# Reshaping a minibinder against a GNAT family acetyltransferase

The starting design is a 91-residue minibinder that lays two helices against its target, a GNAT family N-acetyltransferase from Gammaproteobacteria. All structures and binding outcomes here come from computation, not experiment.

Target sequence: MTTTVRNTQTAILNFENFEEELRYSIVEKASNRFIGAIGLIIRDKSVPFFEIGYWLRSSSVGKGYMTEAVQALEKYAFMELKANRIEIRAAEGNKSSRAVAERAGYKLEAMLVNERRLPSGELGNTVVYMKSGL

Starting binder: MKYTREEALQQLENVRIFVSDVEGQLDAGKSGGEKKLSDRQRRMLRGVAKDFLRELKMMEKEFSSEPNSEEILEKARELIRRIEALLERMQ

The binder's first helix runs past target Asn32, Phe34, Trp55 and Arg57. Its second covers the strands around target Ala37 and reaches Arg23 and Thr8. Each candidate makes one or more swaps in the parent, the best design so far, and is compared with it.

## Candidate 1

Q: Binder Ile17 rests against target Arg57. What comes of changing isoleucine 17 to serine?

A: The swap is predicted to diminish binding, so it is dropped. Serine only grazes target Phe34 and Arg57, and the second helix loses some packing. A small polar side chain probably covers too little surface here.

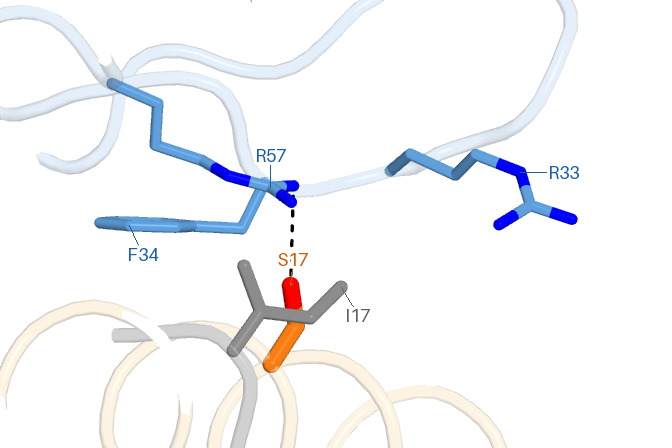
Isoleucine 17 to serine near target Phe34 and Arg57, with the old side chain gray, the new one orange and target residues blue. Only one of the repeated predictions is pictured each time, with dashes for its possible hydrogen bonds; a bond that most other predictions lack is treated as absent in the text.

## Candidate 2

Q: In the binder's loop, Lys36 touches target Pro119. What about lysine 36 to valine?

A: Predicted affinity is about the same, and the parent stays. Valine also touches the proline, suggesting that this contact needs no charge.

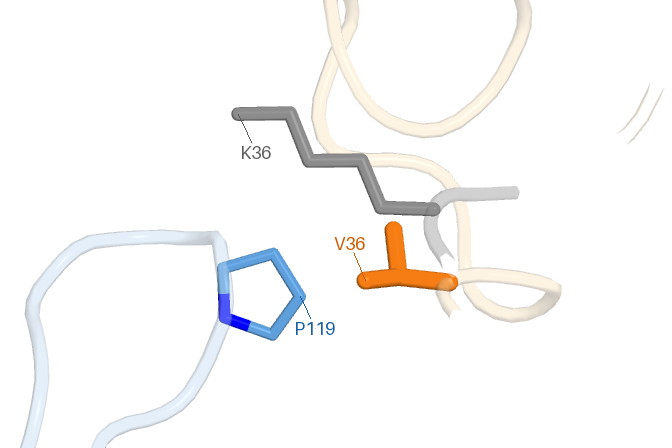
Lysine 36 to valine beside target Pro119.

## Candidate 3

Q: Binder Asp51 hydrogen-bonds to target Thr8, packs against Thr8 and Gln9, and forms a salt bridge with Arg23. How does aspartate 51 to histidine fare?

A: It is expected to hurt badly and is discarded. No reliable bound arrangement emerges. Histidine is bulkier and lacks the negative charge that likely anchors this position to the arginine.

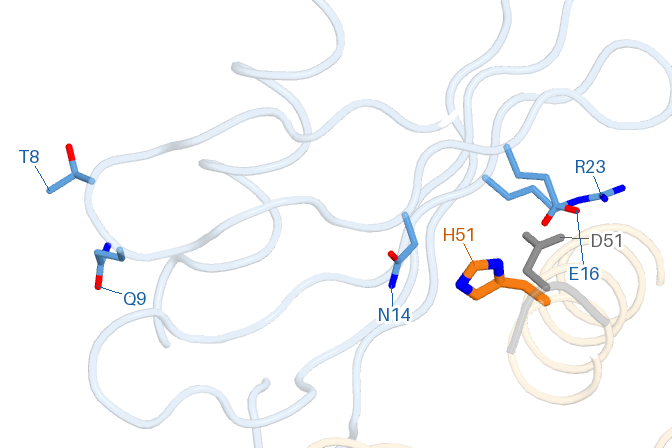
Aspartate 51 to histidine near target Thr8, Gln9 and Arg23.

## Candidate 4

Q: Binder Asn14 hydrogen-bonds to the backbone of target Asn32 and Phe34, binder Arg40 pairs with target Glu51, and binder Asp51 with target Arg23. What follows from asparagine 14 to alanine, arginine 40 to valine and aspartate 51 to threonine together?

A: Predicted affinity is far lower, and the parent stands. The complex cannot be modelled with confidence. Three polar attachments are altered at once, so no single swap can be blamed.

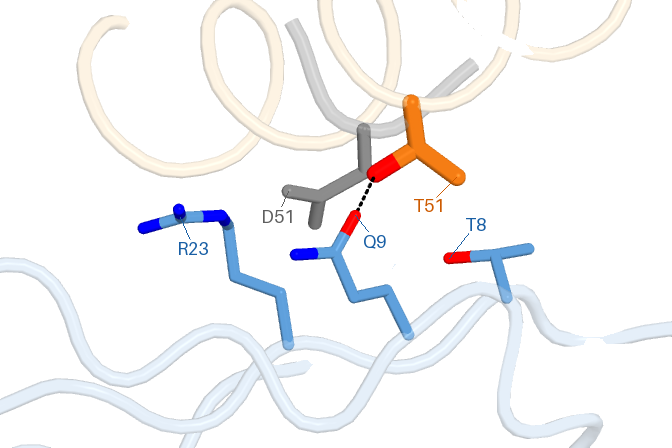
Aspartate 51 to threonine near target Thr8, Gln9 and Arg23.

## Candidate 5

Q: Binder Met44 lies on target Ala37, Ile38, Gly53, Tyr54 and Trp55. What does methionine 44 to phenylalanine do?

A: It is predicted to boost binding, and this becomes the parent. The ring settles on target Arg23, Ala37, Ile38 and Gly39, while binder Gln25 loses touch with target Trp55. A flat, rigid ring may suit the shallow surface that alanine and glycine leave on the strand.

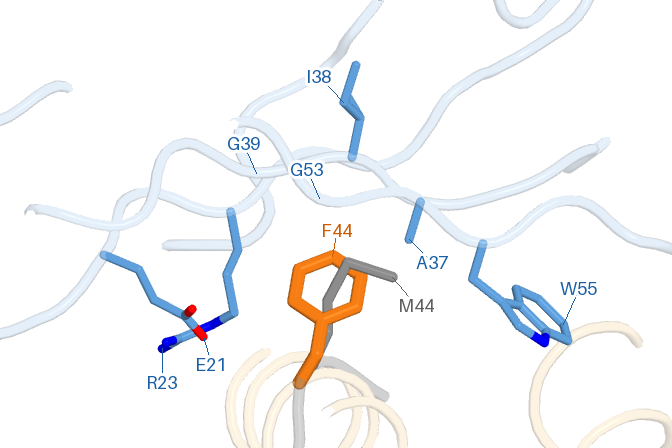
Methionine 44 to phenylalanine among target Arg23, Ala37, Ile38, Gly39 and Trp55.

## Candidate 6

Q: Binder Asn14 bonds to the target backbone at Asn32 and Phe34. What is the effect of asparagine 14 to aspartate?

A: The swap is expected to hurt greatly and is left behind. The binder finds no dependable placement. Aspartate has nearly the same shape but cannot donate a hydrogen bond, which probably makes it a poor partner for backbone carbonyls.

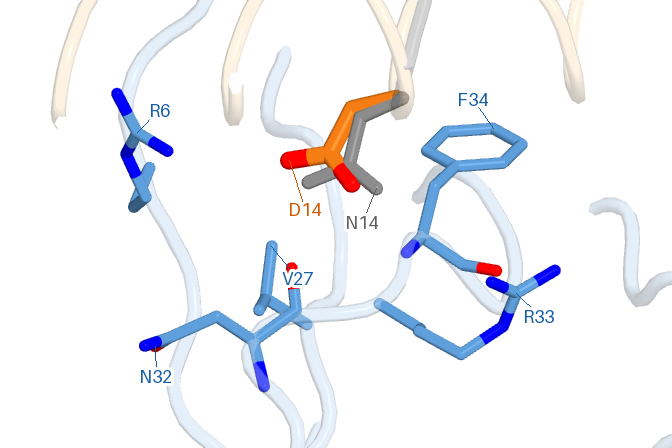
Asparagine 14 to aspartate, overlaid on the parent's pose, near target Asn32, Arg33 and Phe34.

## Candidate 7

Q: In this parent, binder Lys36 only brushes target Pro119. How does lysine 36 to alanine compare?

A: Predicted binding is essentially unchanged, so the parent is retained. Alanine sits against the proline. Binder Gln25 regains its hydrogen bond to target Trp55, while binder Arg40 loses its salt bridge to target Glu51.

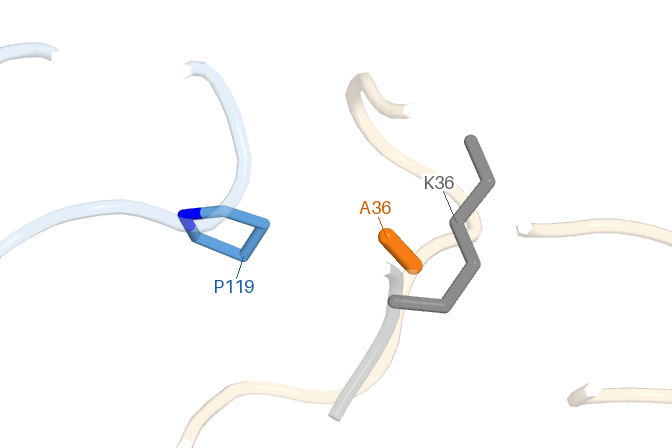
Lysine 36 to alanine beside target Pro119.

## Candidate 8

Q: Binder Phe18 packs against target Phe34, binder Glu34 skims target Ser120, and binder Arg40 pairs with target Glu51. What comes of phenylalanine 18 to valine, glutamate 34 to tryptophan and arginine 40 to glutamate?

A: The set is predicted to diminish binding sharply and is rejected. No trustworthy pose results. Losing an aromatic contact or placing an acid near target Glu51 could each contribute, but the swaps cannot be separated.

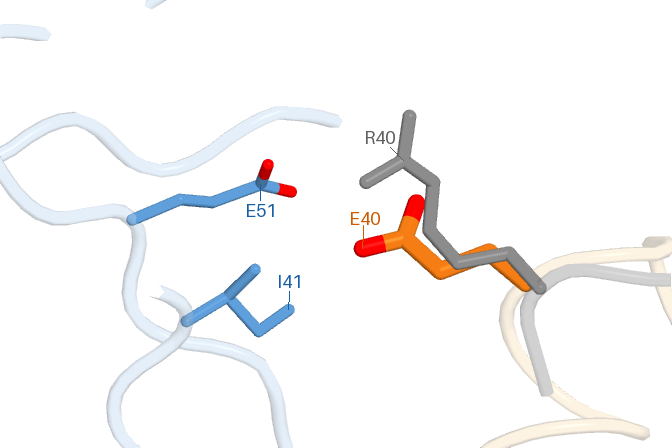
Arginine 40 to glutamate near target Ile41 and Glu51.

## Candidate 9

Q: Binder Phe44 covers target Arg23, Ala37, Ile38 and Gly39. What about phenylalanine 44 to asparagine?

A: Predicted affinity is much lower, and phenylalanine stays. Asparagine hydrogen-bonds to target Glu21 but gives up the ring's packing. That bond apparently cannot replace nonpolar coverage of the strand.

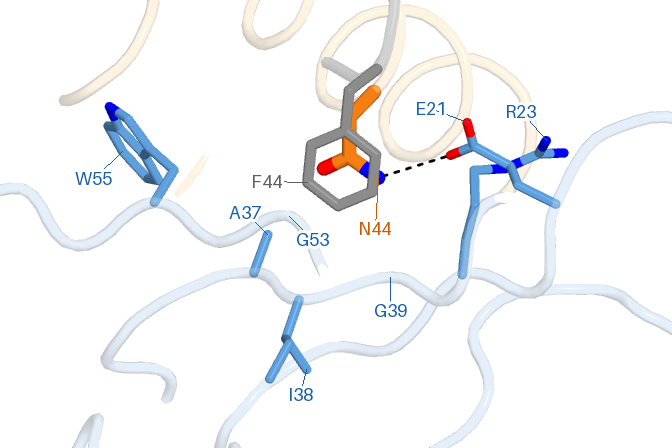
Phenylalanine 44 to asparagine near target Glu21, Arg23, Ala37 and Gly39.

## Candidate 10

Q: Binder Phe18 meets target Phe34. What happens with phenylalanine 18 to tyrosine?

A: This is expected to hurt, so it is not kept. Tyrosine still meets target Phe34, and the contacts do not explain the decline. The added hydroxyl may be costly to bury.

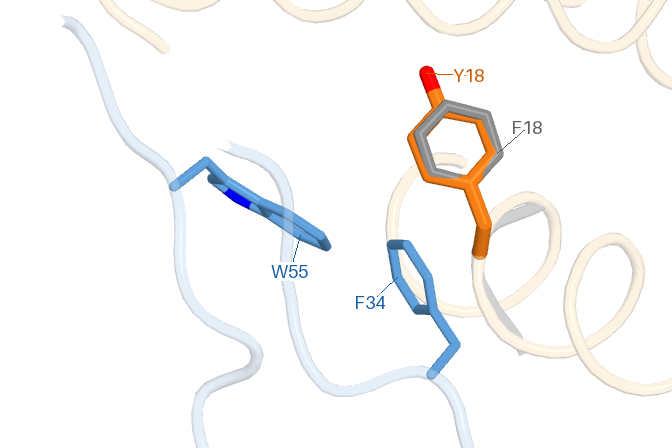
Phenylalanine 18 to tyrosine near target Phe34 and Trp55.

## Candidate 11

Q: Besides its bonds to the target backbone, binder Asn14 packs against target Arg33 and Phe34. How does asparagine 14 to glutamine fare?

A: Predicted affinity is lower, and the parent holds. Glutamine keeps the backbone bonds and adds one to target Asn32, but loses the packing. Binder Gln10 also loses its bond to that residue's backbone. The amide seems suitable but the side chain too long.

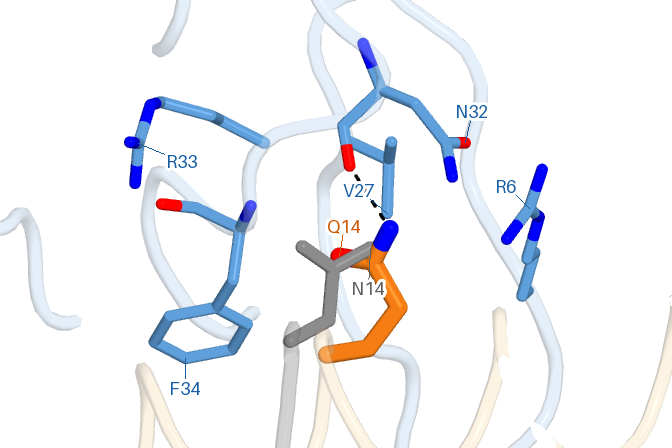
Asparagine 14 to glutamine near target Asn32, Arg33 and Phe34.

## Candidate 12

Q: Binder Lys2 makes only glancing contact with target Thr10. What does lysine 2 to histidine do?

A: It is expected to make little difference and is not carried forward. Histidine has no lasting target contact, consistent with a position on the fringe of the interface.

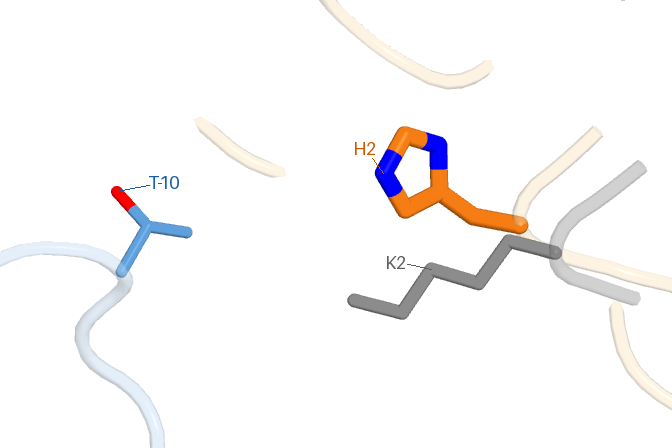
Lysine 2 to histidine near target Thr10.

## Candidate 13

Q: Binder Asp21 packs against target Trp55 and Arg57, forming a salt bridge with the latter. What follows from aspartate 21 to alanine?

A: The swap is expected to help, giving a new parent. Alanine keeps the contact with target Trp55, to which binder Gln25 again hydrogen-bonds. A methyl group may suit the tryptophan better than a partly buried charge does, even at the cost of a salt bridge.

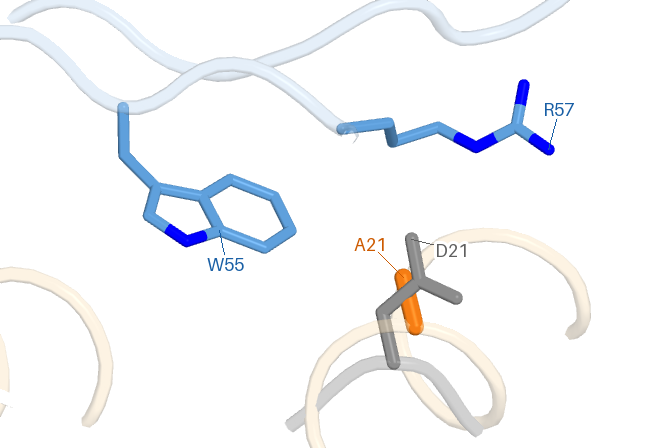
Aspartate 21 to alanine beside target Trp55 and Arg57.

## Candidate 14

Q: Binder Asn14 still holds the backbone of target Asn32 and Phe34. What about asparagine 14 to tyrosine?

A: It is predicted to diminish binding severely and is set aside. Tyrosine hydrogen-bonds to target Ser25 and packs against Ser25, Val27 and Phe34. However, the backbone bonds vanish, and binder Gln10 leaves target Asn32. As with the other swaps here, a short, neutral amide appears hard to replace.

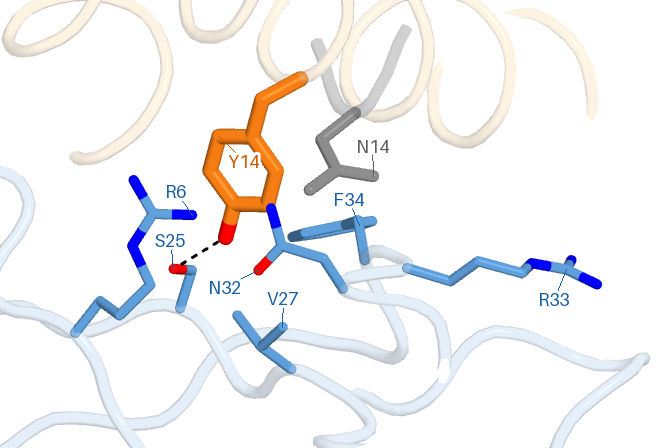
Asparagine 14 to tyrosine near target Ser25, Val27, Asn32 and Phe34.

## Candidate 15

Q: Binder Lys36 touches target Pro119, binder Arg54 lies near the similarly charged target Arg23, and binder Leu56 has no regular target contact. What comes of lysine 36 to alanine, arginine 54 to leucine and leucine 56 to alanine?

A: Predicted affinity is higher, and all three pass into the new parent. Binder Ala36 rests on target Pro119, binder Leu54 grazes target Thr10, and binder Ala56 stays clear. Relief of repulsion between the arginines is plausible, but that swap is never tested alone. The swap at position 36 was neutral in an earlier parent.

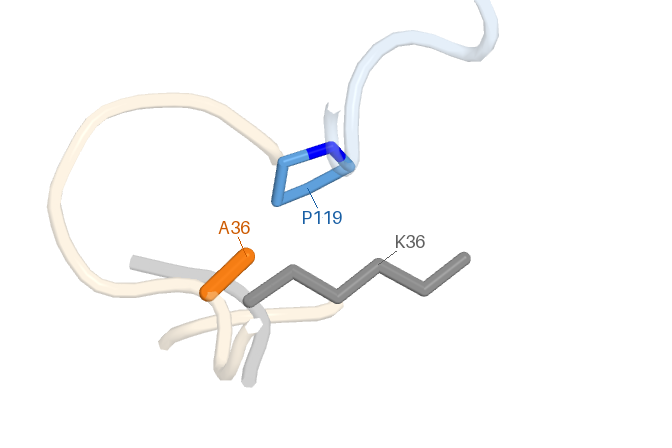
Lysine 36 to alanine beside target Pro119.

## Candidate 16

Q: Binder Phe18 contacts target Phe34, binder Phe44 covers the strand around target Ala37, and binder Leu54 grazes target Thr10. What is the effect of phenylalanine 18 to tyrosine, phenylalanine 44 to arginine and leucine 54 to glutamate?

A: Together they are expected to hurt considerably, and none is kept. The binder's placement becomes uncertain. Tyrosine was already unfavorable alone, and arginine brings positive charge near target Arg23, but each swap's share is unknown.

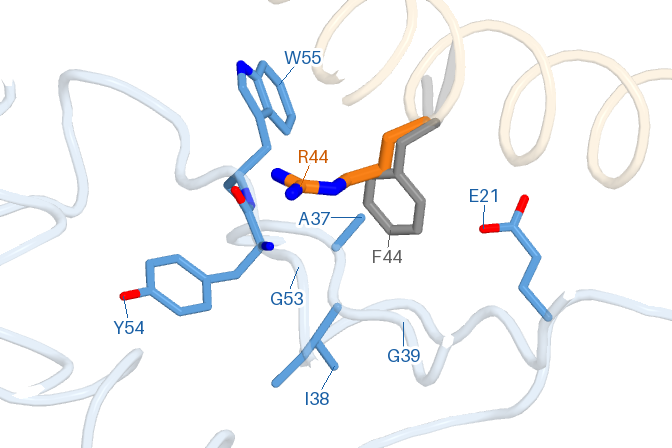
Phenylalanine 44 to arginine, overlaid on the parent's pose, near target Ala37, Ile38, Gly39 and Trp55.

## Candidate 17

Q: Binder Leu45 sits against target Trp55. How does leucine 45 to phenylalanine fare?

A: Predicted affinity is far lower, so leucine remains. The ring still touches target Trp55, but binder Val22 and Gln25 lose their contacts with it, and binder Arg40 loses a salt bridge to target Glu115. The larger side chain probably crowds its neighbors away.

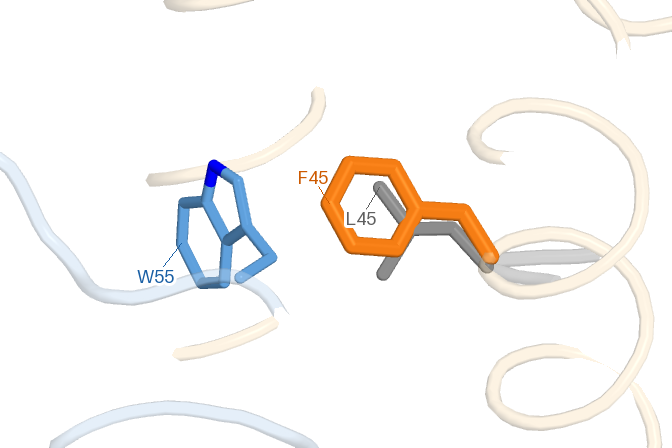
Leucine 45 to phenylalanine beside target Trp55.

## The final design

The best design is candidate 15, with a confidently modelled interface and far higher predicted affinity than the start. It carries methionine 44 to phenylalanine, aspartate 21 to alanine, lysine 36 to alanine, arginine 54 to leucine and leucine 56 to alanine.

Final binder: MKYTREEALQQLENVRIFVSAVEGQLDAGKSGGEKALSDRQRRFLRGVAKDFLLEAKMMEKEFSSEPNSEEILEKARELIRRIEALLERMQ

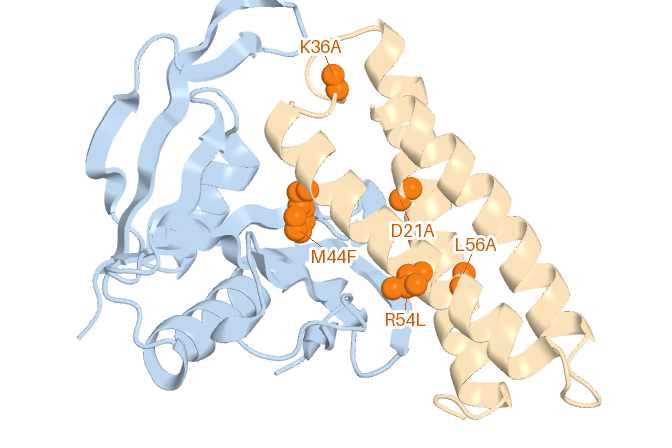
The final complex, with the target pale blue, the binder pale orange and side chains that differ from the start as orange spheres.

## What this target wants

The predictions favor two polar anchors on the binder: asparagine at 14 for the backbone of target Asn32 and Phe34, and aspartate at 51 for target Thr8 and Arg23.

Between them, they favor closely fitted nonpolar side chains. Binder Phe44 covers target Ala37 to Gly39, binder Ile17 and Phe18 meet target Phe34, and binder Ala21 and Leu45 flank target Trp55. Binder positions 2 and 36 appear tolerant, and removing the positive charge at 54 may help.

In the binder, the predictions argue against charge or extra length at 14, histidine at 51, small polar residues at 17 or 44, a hydroxyl on the ring at 18, an acid at 21 and extra bulk at 45.